# Fitting an antibody to a surface of arginines and exposed hydrophobic side chains

The target, a DUF7079 domain-containing protein from an unclassified Roseateles (possibly one domain of the full protein), posed a mixed chemical problem. Its largely helical binding site placed tryptophan and leucine beside several arginines and a glutamate. Hydrophobic groups favor burial, whereas charged groups need water or polar partners, so an antibody had to accommodate both at close quarters.

Target sequence: MRFIDDEAHRSARQAISQLYLDTELDELDLKSIARELAATGLPVEELQRIYETEVAPACWRNLHALPGGVWTGFDGQSLDEAIRQHRIRNATPTLWQRLSIRRWTASTRDDWSRVMKALTSI

Starting antibody variable domains: VH: EVQLVESGGGLVQPGRSLRLSCTTSGFTDDEFYESWFRQAPGKGLEWVGFISKLEKTVTAEYAAFVKGRFTISRDDSRSIAYLQMTSLKPEDTAVYYCSRIENDQQGKEYWGQGTLVTVSS VL: DILMTQTPLSLSVTPGQPASISCKSSQSLDEYHIFSPLYWYLQKPGQSPQLLIYEVSNRASGVPERFSGSGSGTDFTLKIRRVEAEDVGVYYCMQYLDTSRTFGQGTKVEIK

All structures and binding effects described here were computed, not observed experimentally. Residues are numbered sequentially along each chain, without an antibody numbering scheme.

In the starting model, heavy-chain Glu31, Tyr33 and Asn103 gathered around target Trp96. Light-chain Glu55 and Glu31 formed salt bridges with target Arg98 and Arg102, respectively, while light-chain His33 and Ile34 met target Glu52. Each design was made from, and compared with, the best one so far, called the template.

## Heavy-chain p.Ile101Leu

This mutation was predicted to impair binding. Ile101, in CDR-H3, had only grazed target Leu95 and Trp96. Leucine is similarly hydrophobic but branches farther from the backbone, and with it the antibody could not be placed reliably on the target. That left no contacts to explain the loss, and the starting antibody remained the template.

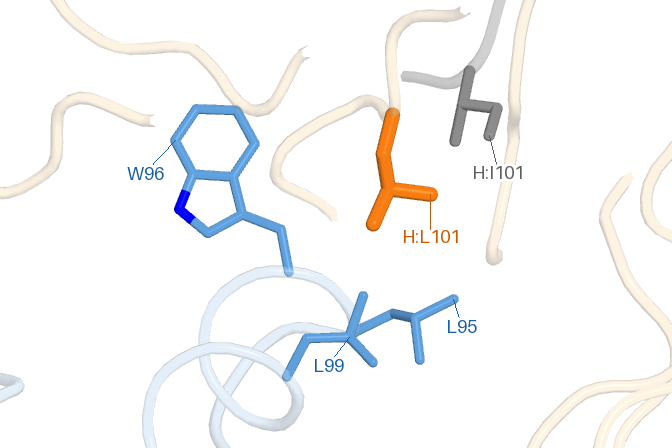
Heavy-chain p.Ile101Leu near target Leu95, Trp96 and Leu99, with the old side chain in gray, the new one in orange and target residues in blue. Throughout, dashed lines are the polar contacts of just the one model drawn; the text counts only contacts that most of the models share.

## Light-chain p.His33Ser + p.Ile34Thr + p.Leu97Asp

The combination outperformed the template in silico. In CDR-L1, Ser33 kept the hydrogen bond that histidine had made to target Glu52. Ile34 had simply rested against that glutamate, whereas Thr34 hydrogen-bonded to it through both backbone and side chain. In CDR-L3, Leu97 had scarcely reached target Arg102, but Asp97 formed a salt bridge with target Arg109. Light-chain Glu31 also gained a salt bridge to target Lys117.

Giving charged target groups polar partners plausibly helped, although no mutation could be credited individually. All three entered the template.

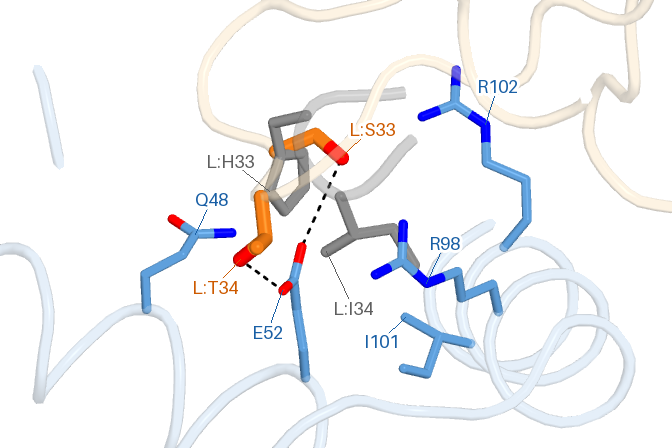
Light-chain p.His33Ser and p.Ile34Thr with target Gln48, Glu52, Arg98, Ile101 and Arg102.

## Heavy-chain p.Asp104Asn

Predicted binding was reduced, and the mutation was dropped. Asp104 in CDR-H3 had been marginally in contact with target Thr94 and Leu95, and Asn104 made no consistent contact. So small a change in contacts explained little. Removing a negative charge near an arginine-rich surface may have mattered.

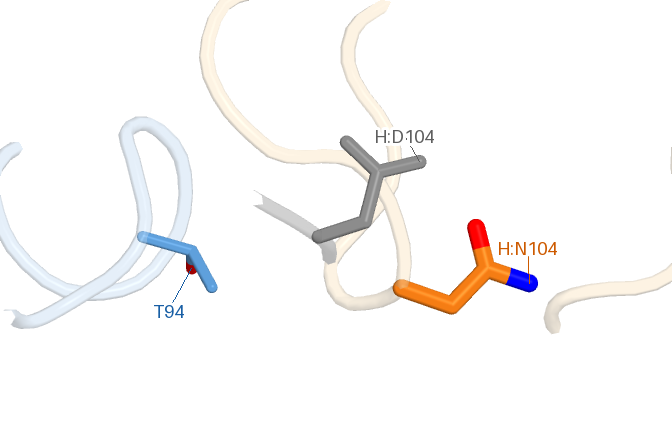
Heavy-chain p.Asp104Asn beside target Thr94.

## Heavy-chain p.Ile101Leu with the revised light chain

On this template, the mutation was predicted to improve binding. Ile101 had lain against target Leu95. Leu101 kept that contact, extended to target Trp96 and hydrogen-bonded to it through the backbone.

The same substitution had therefore given opposite results in different backgrounds. The revised light chain may have seated the antibody so that leucine's shape became useful. Leu101 was carried forward.

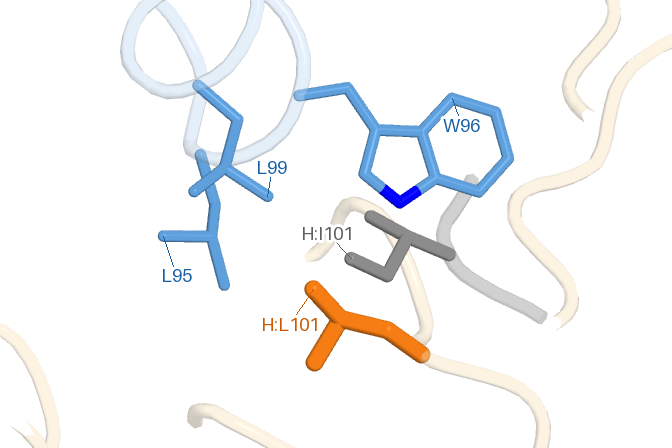
Heavy-chain p.Ile101Leu with target Leu95, Trp96 and Leu99.

## Heavy-chain p.Thr59Val + light-chain p.Tyr54Phe + p.Tyr96Arg

This design underperformed by a wide margin in silico and was discarded. In the template, heavy-chain Thr59 in CDR-H2 had contacted target Arg103, light-chain framework Tyr54 had covered target Leu95, and light-chain Tyr96 in CDR-L3 had leaned on target Leu99 and Arg102.

The variant yielded no dependable binding geometry. Placing arginine beside target arginines was a plausible liability, but the hydroxyl groups removed at the other positions could also have contributed.

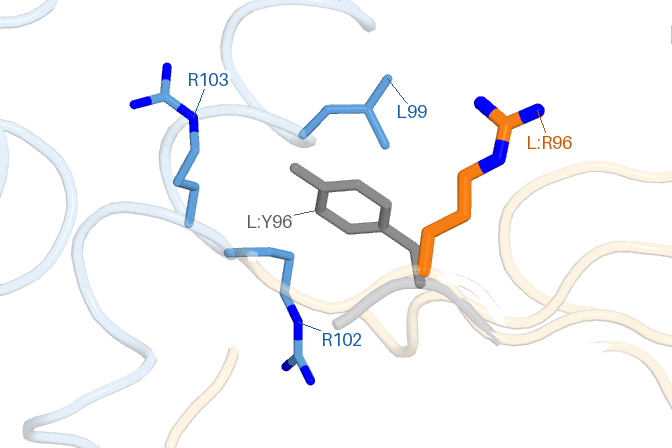
Light-chain p.Tyr96Arg, overlaid on the template's pose, with target Leu99, Arg102 and Arg103.

## Light-chain p.Ser33Gly

Predicted binding fell sharply. In the current template, Ser33 hydrogen-bonded to target Arg102, whereas Gly33 merely brushed target Gln48 and Glu52. Hydrogen bonds from light-chain Leu29 to target Arg102 and from heavy-chain Asn103 to the target Trp96 backbone disappeared, as did the salt bridge between light-chain Glu31 and target Lys117.

Heavy-chain Asp104 and Gln105 gained bonds to the target backbone, evidently without compensating. Such widespread changes suggested that flexible glycine had unsettled CDR-L1 and shifted the interface. Serine stayed.

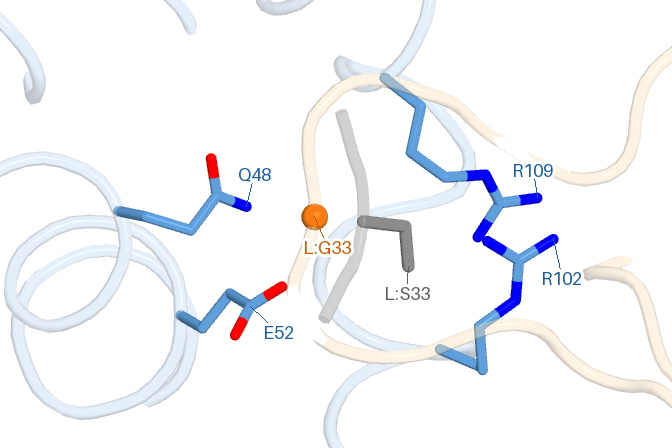
Light-chain p.Ser33Gly with target Gln48, Glu52, Arg102 and Arg109.

## Heavy-chain p.Glu102Thr + p.Gln105Glu + light-chain p.Tyr96Phe

Together, these mutations were predicted to impair binding. In CDR-H3, Thr102 made a backbone hydrogen bond to target Trp96, which glutamate had only skimmed, and neighboring Asp104 gained a backbone bond to target Leu95. Glu105, like the glutamine before it, stayed at the fringe of target Arg98 and formed no salt bridge.

Light-chain Phe96 retained tyrosine's contact with target Leu99 but lost that with Arg102. This loss may have outweighed the new bonds, though the mutations were not separated. The template was kept.

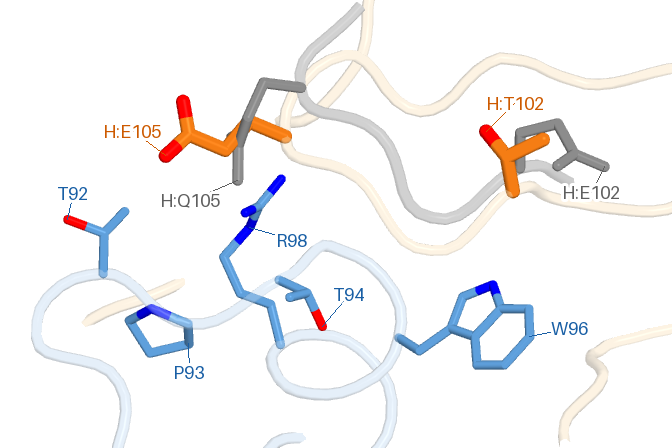
Heavy-chain p.Gln105Glu and p.Glu102Thr with target Thr92, Pro93, Thr94, Trp96 and Arg98.

## Heavy-chain p.Glu31Ile + p.Thr59Gln + light-chain p.Phe35Glu

The design fell far below the template in silico and was not pursued. Heavy-chain Glu31 in CDR-H1 had flanked target Trp96, and heavy-chain Thr59 had met target Arg103. Light-chain Phe35 in CDR-L1 had spanned target Glu52, Pro93, Arg98 and Ile101, with its backbone bonded to Arg102.

The modelled complex was too uncertain to assign new contacts. Trading a broadly engaged ring for a carboxylate near target Glu52 was a likely cost, but the heavy-chain mutations could not be excluded.

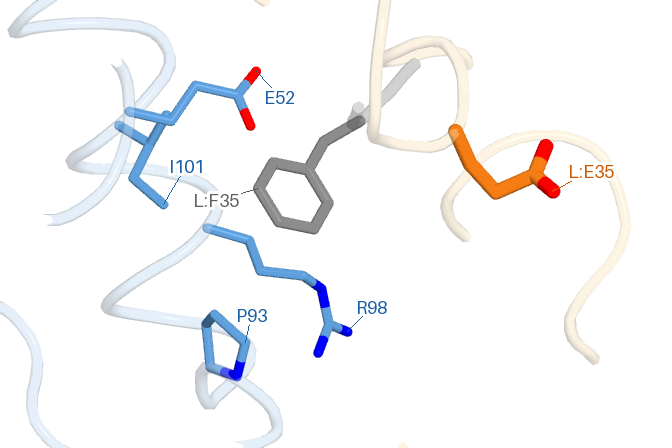
Light-chain p.Phe35Glu, overlaid on the template's pose, with target Glu52, Pro93, Arg98 and Ile101.

## Heavy-chain p.Tyr33Ser

This mutation greatly reduced predicted binding and was rejected. Tyr33 in CDR-H1 had lain across target Trp96 and Leu99, and with serine no credible arrangement of the complex emerged. Serine retained a hydroxyl but lacked the ring, suggesting that the position needed a broad surface against these hydrophobic residues.

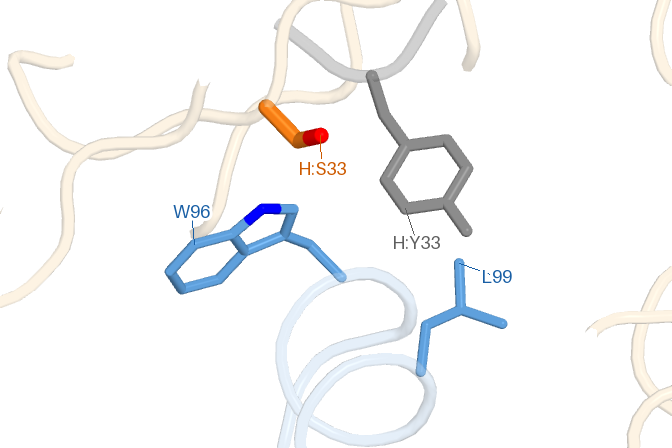
Heavy-chain p.Tyr33Ser with target Trp96 and Leu99.

## Heavy-chain p.Tyr33Ile

Isoleucine also underperformed markedly in silico. It preserved contact with target Trp96 but not Leu99. Heavy-chain Leu101 and Asn103 lost hydrogen bonds to Trp96, and light-chain Phe35 left target Pro93, although light-chain Tyr39 gained contact with target Leu95.

Hydrophobicity alone thus seemed insufficient. Both substitutions pointed to a need for tyrosine's reach and flat ring, and Tyr33 was retained.

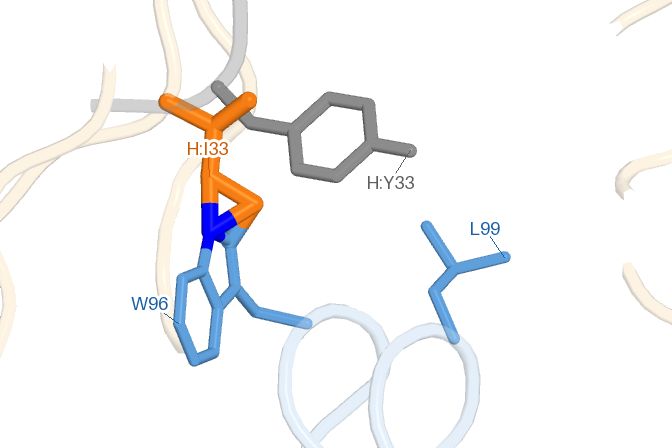
Heavy-chain p.Tyr33Ile with target Trp96 and Leu99.

## Light-chain p.Glu55Trp

The mutation was predicted to impair binding severely. Glu55 in CDR-L2 had nestled against target Arg98 and formed a salt bridge with it, whereas the tryptophan variant had no well-defined placement. Although aromatic rings can stack with arginine, this one removed a complementary charge and probably crowded the site. Glutamate remained in the template.

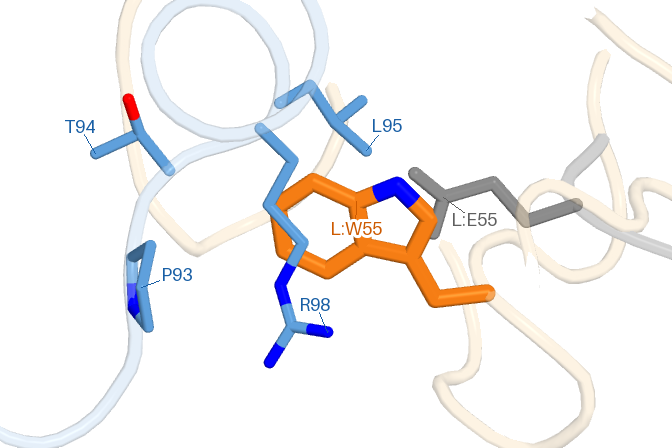
Light-chain p.Glu55Trp with target Pro93, Thr94, Leu95 and Arg98.

## Light-chain p.Pro37Tyr

Predicted binding improved substantially. Pro37 in CDR-L1 had contacted only target Arg102. Tyr37 lay against target Arg98, Leu99 and Arg102 and hydrogen-bonded to the Arg98 backbone, while light-chain Tyr96 gained a backbone bond to Arg102.

Light-chain Leu29 and Ser33 gave up their bonds to Arg102, and light-chain Phe35 lost contact with target Ile101. The exchange was probably favorable because tyrosine's ring could cover leucine and the long arginine side chains while its hydroxyl satisfied a backbone group. This design became the template.

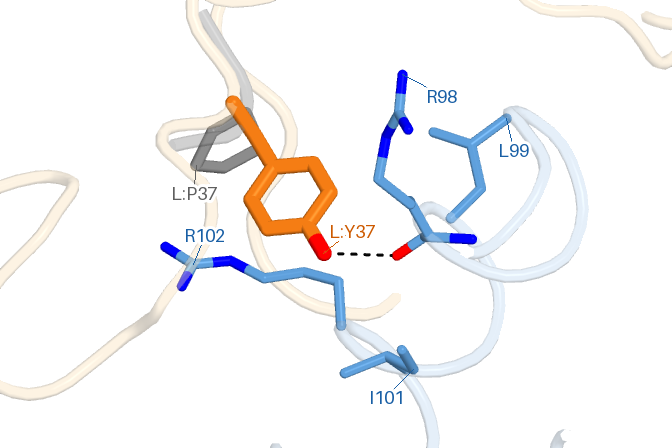
Light-chain p.Pro37Tyr with target Arg98, Leu99, Ile101 and Arg102.

## Heavy-chain p.Leu101Met + light-chain p.Ser33Glu + p.Tyr37Phe

This combination strongly underperformed in silico and was set aside. Heavy-chain Met101 kept the backbone bond to target Trp96, but its side chain lay against Leu95 and Leu99 instead of the tryptophan. Light-chain Glu33 formed salt bridges with target Arg102 and Arg109, where serine had been making only faint contacts.

Light-chain Phe37 preserved the ring contacts but lost the bond to the target Arg98 backbone. Light-chain Tyr54 and Tyr96 also lost their packing against target Leu95 and Arg102, respectively. The missing hydroxyl was one possible cause among several, and the added salt bridges did not rescue the design.

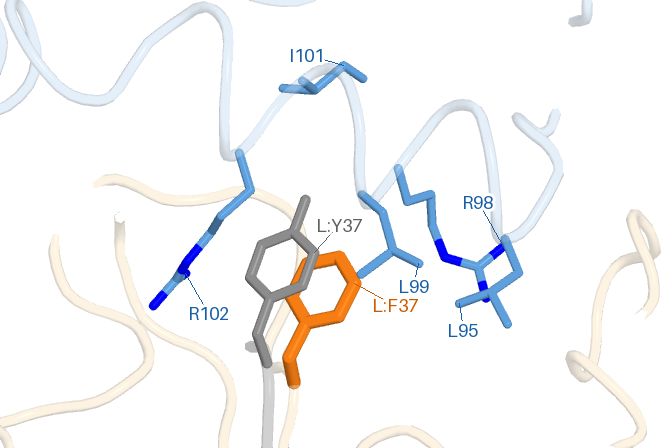
Light-chain p.Tyr37Phe with target Leu95, Arg98, Leu99, Ile101 and Arg102.

## Heavy-chain p.Phe32Leu + p.Asp104Val + light-chain p.Tyr37Lys

Predicted binding was heavily reduced, and the template stood. Heavy-chain Phe32 and Asp104 had been peripheral to target Trp96 and Leu95, respectively, while light-chain Tyr37 had been extensively engaged. The variant could not be positioned with confidence. Lysine removed the ring and brought positive charge toward target Arg98 and Arg102, a plausible but unisolated explanation.

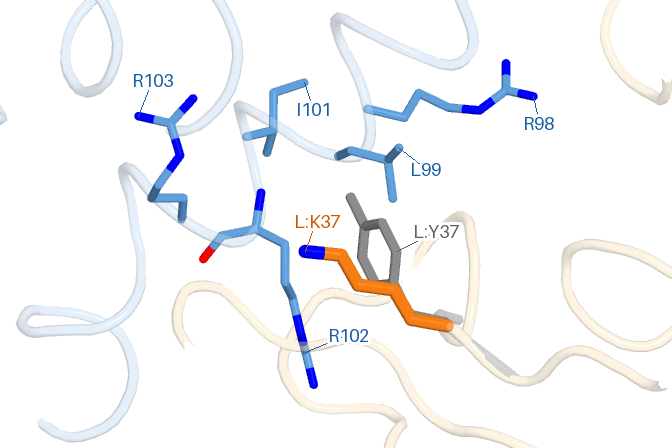
Light-chain p.Tyr37Lys, overlaid on the template's pose, with target Arg98, Leu99, Ile101, Arg102 and Arg103.

## The resulting antibody

The best design carried heavy-chain p.Ile101Leu and light-chain p.His33Ser + p.Ile34Thr + p.Pro37Tyr + p.Leu97Asp. It far outperformed the starting antibody in silico, and its interface was modelled with confidence.

Final sequence: VH: EVQLVESGGGLVQPGRSLRLSCTTSGFTDDEFYESWFRQAPGKGLEWVGFISKLEKTVTAEYAAFVKGRFTISRDDSRSIAYLQMTSLKPEDTAVYYCSRLENDQQGKEYWGQGTLVTVSS VL: DILMTQTPLSLSVTPGQPASISCKSSQSLDEYSTFSYLYWYLQKPGQSPQLLIYEVSNRASGVPERFSGSGSGTDFTLKIRRVEAEDVGVYYCMQYDDTSRTFGQGTKVEIK

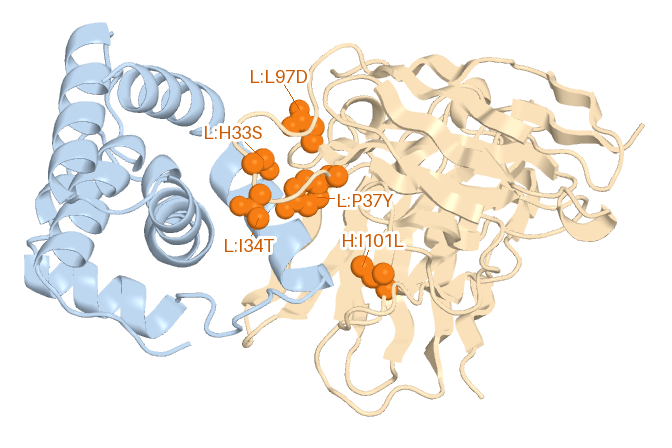
The whole final complex, with the target in pale blue, the antibody in pale orange and side chains that differ from the start as orange spheres.

## What the predictions favored at this site

The predictions favored broad coverage of the target's hydrophobic residues. Heavy-chain Tyr33 spanned target Trp96 and Leu99, supported at Trp96 by heavy-chain Glu31, Asn103 and, with the revised light chain, Leu101. Light-chain Tyr54 covered target Leu95.

Around target Arg98, Leu99 and Arg102, the preferred side chains were aromatic: light-chain Phe35, Tyr96 and especially Tyr37, which combined packing with a bond to the target backbone. Light-chain Tyr32 extended the modelled interface to target Ser113, Met116 and Lys117.

Charged target residues were best matched by acids or small polar groups. Light-chain Glu55, Asp97 and Glu31 paired with target Arg98, Arg109 and Lys117, respectively, and light-chain Thr34 bonded to target Glu52.

The predictions argued against shrinking heavy-chain Tyr33, neutralizing heavy-chain Asp104, putting glycine at light-chain position 33 or replacing light-chain Glu55 with a bulky ring. Less directly, because the evidence came from combined mutations, they disfavored positive charges or loss of the tyrosine hydroxyl at light-chain positions 37 and 96, and an acid in place of light-chain Phe35.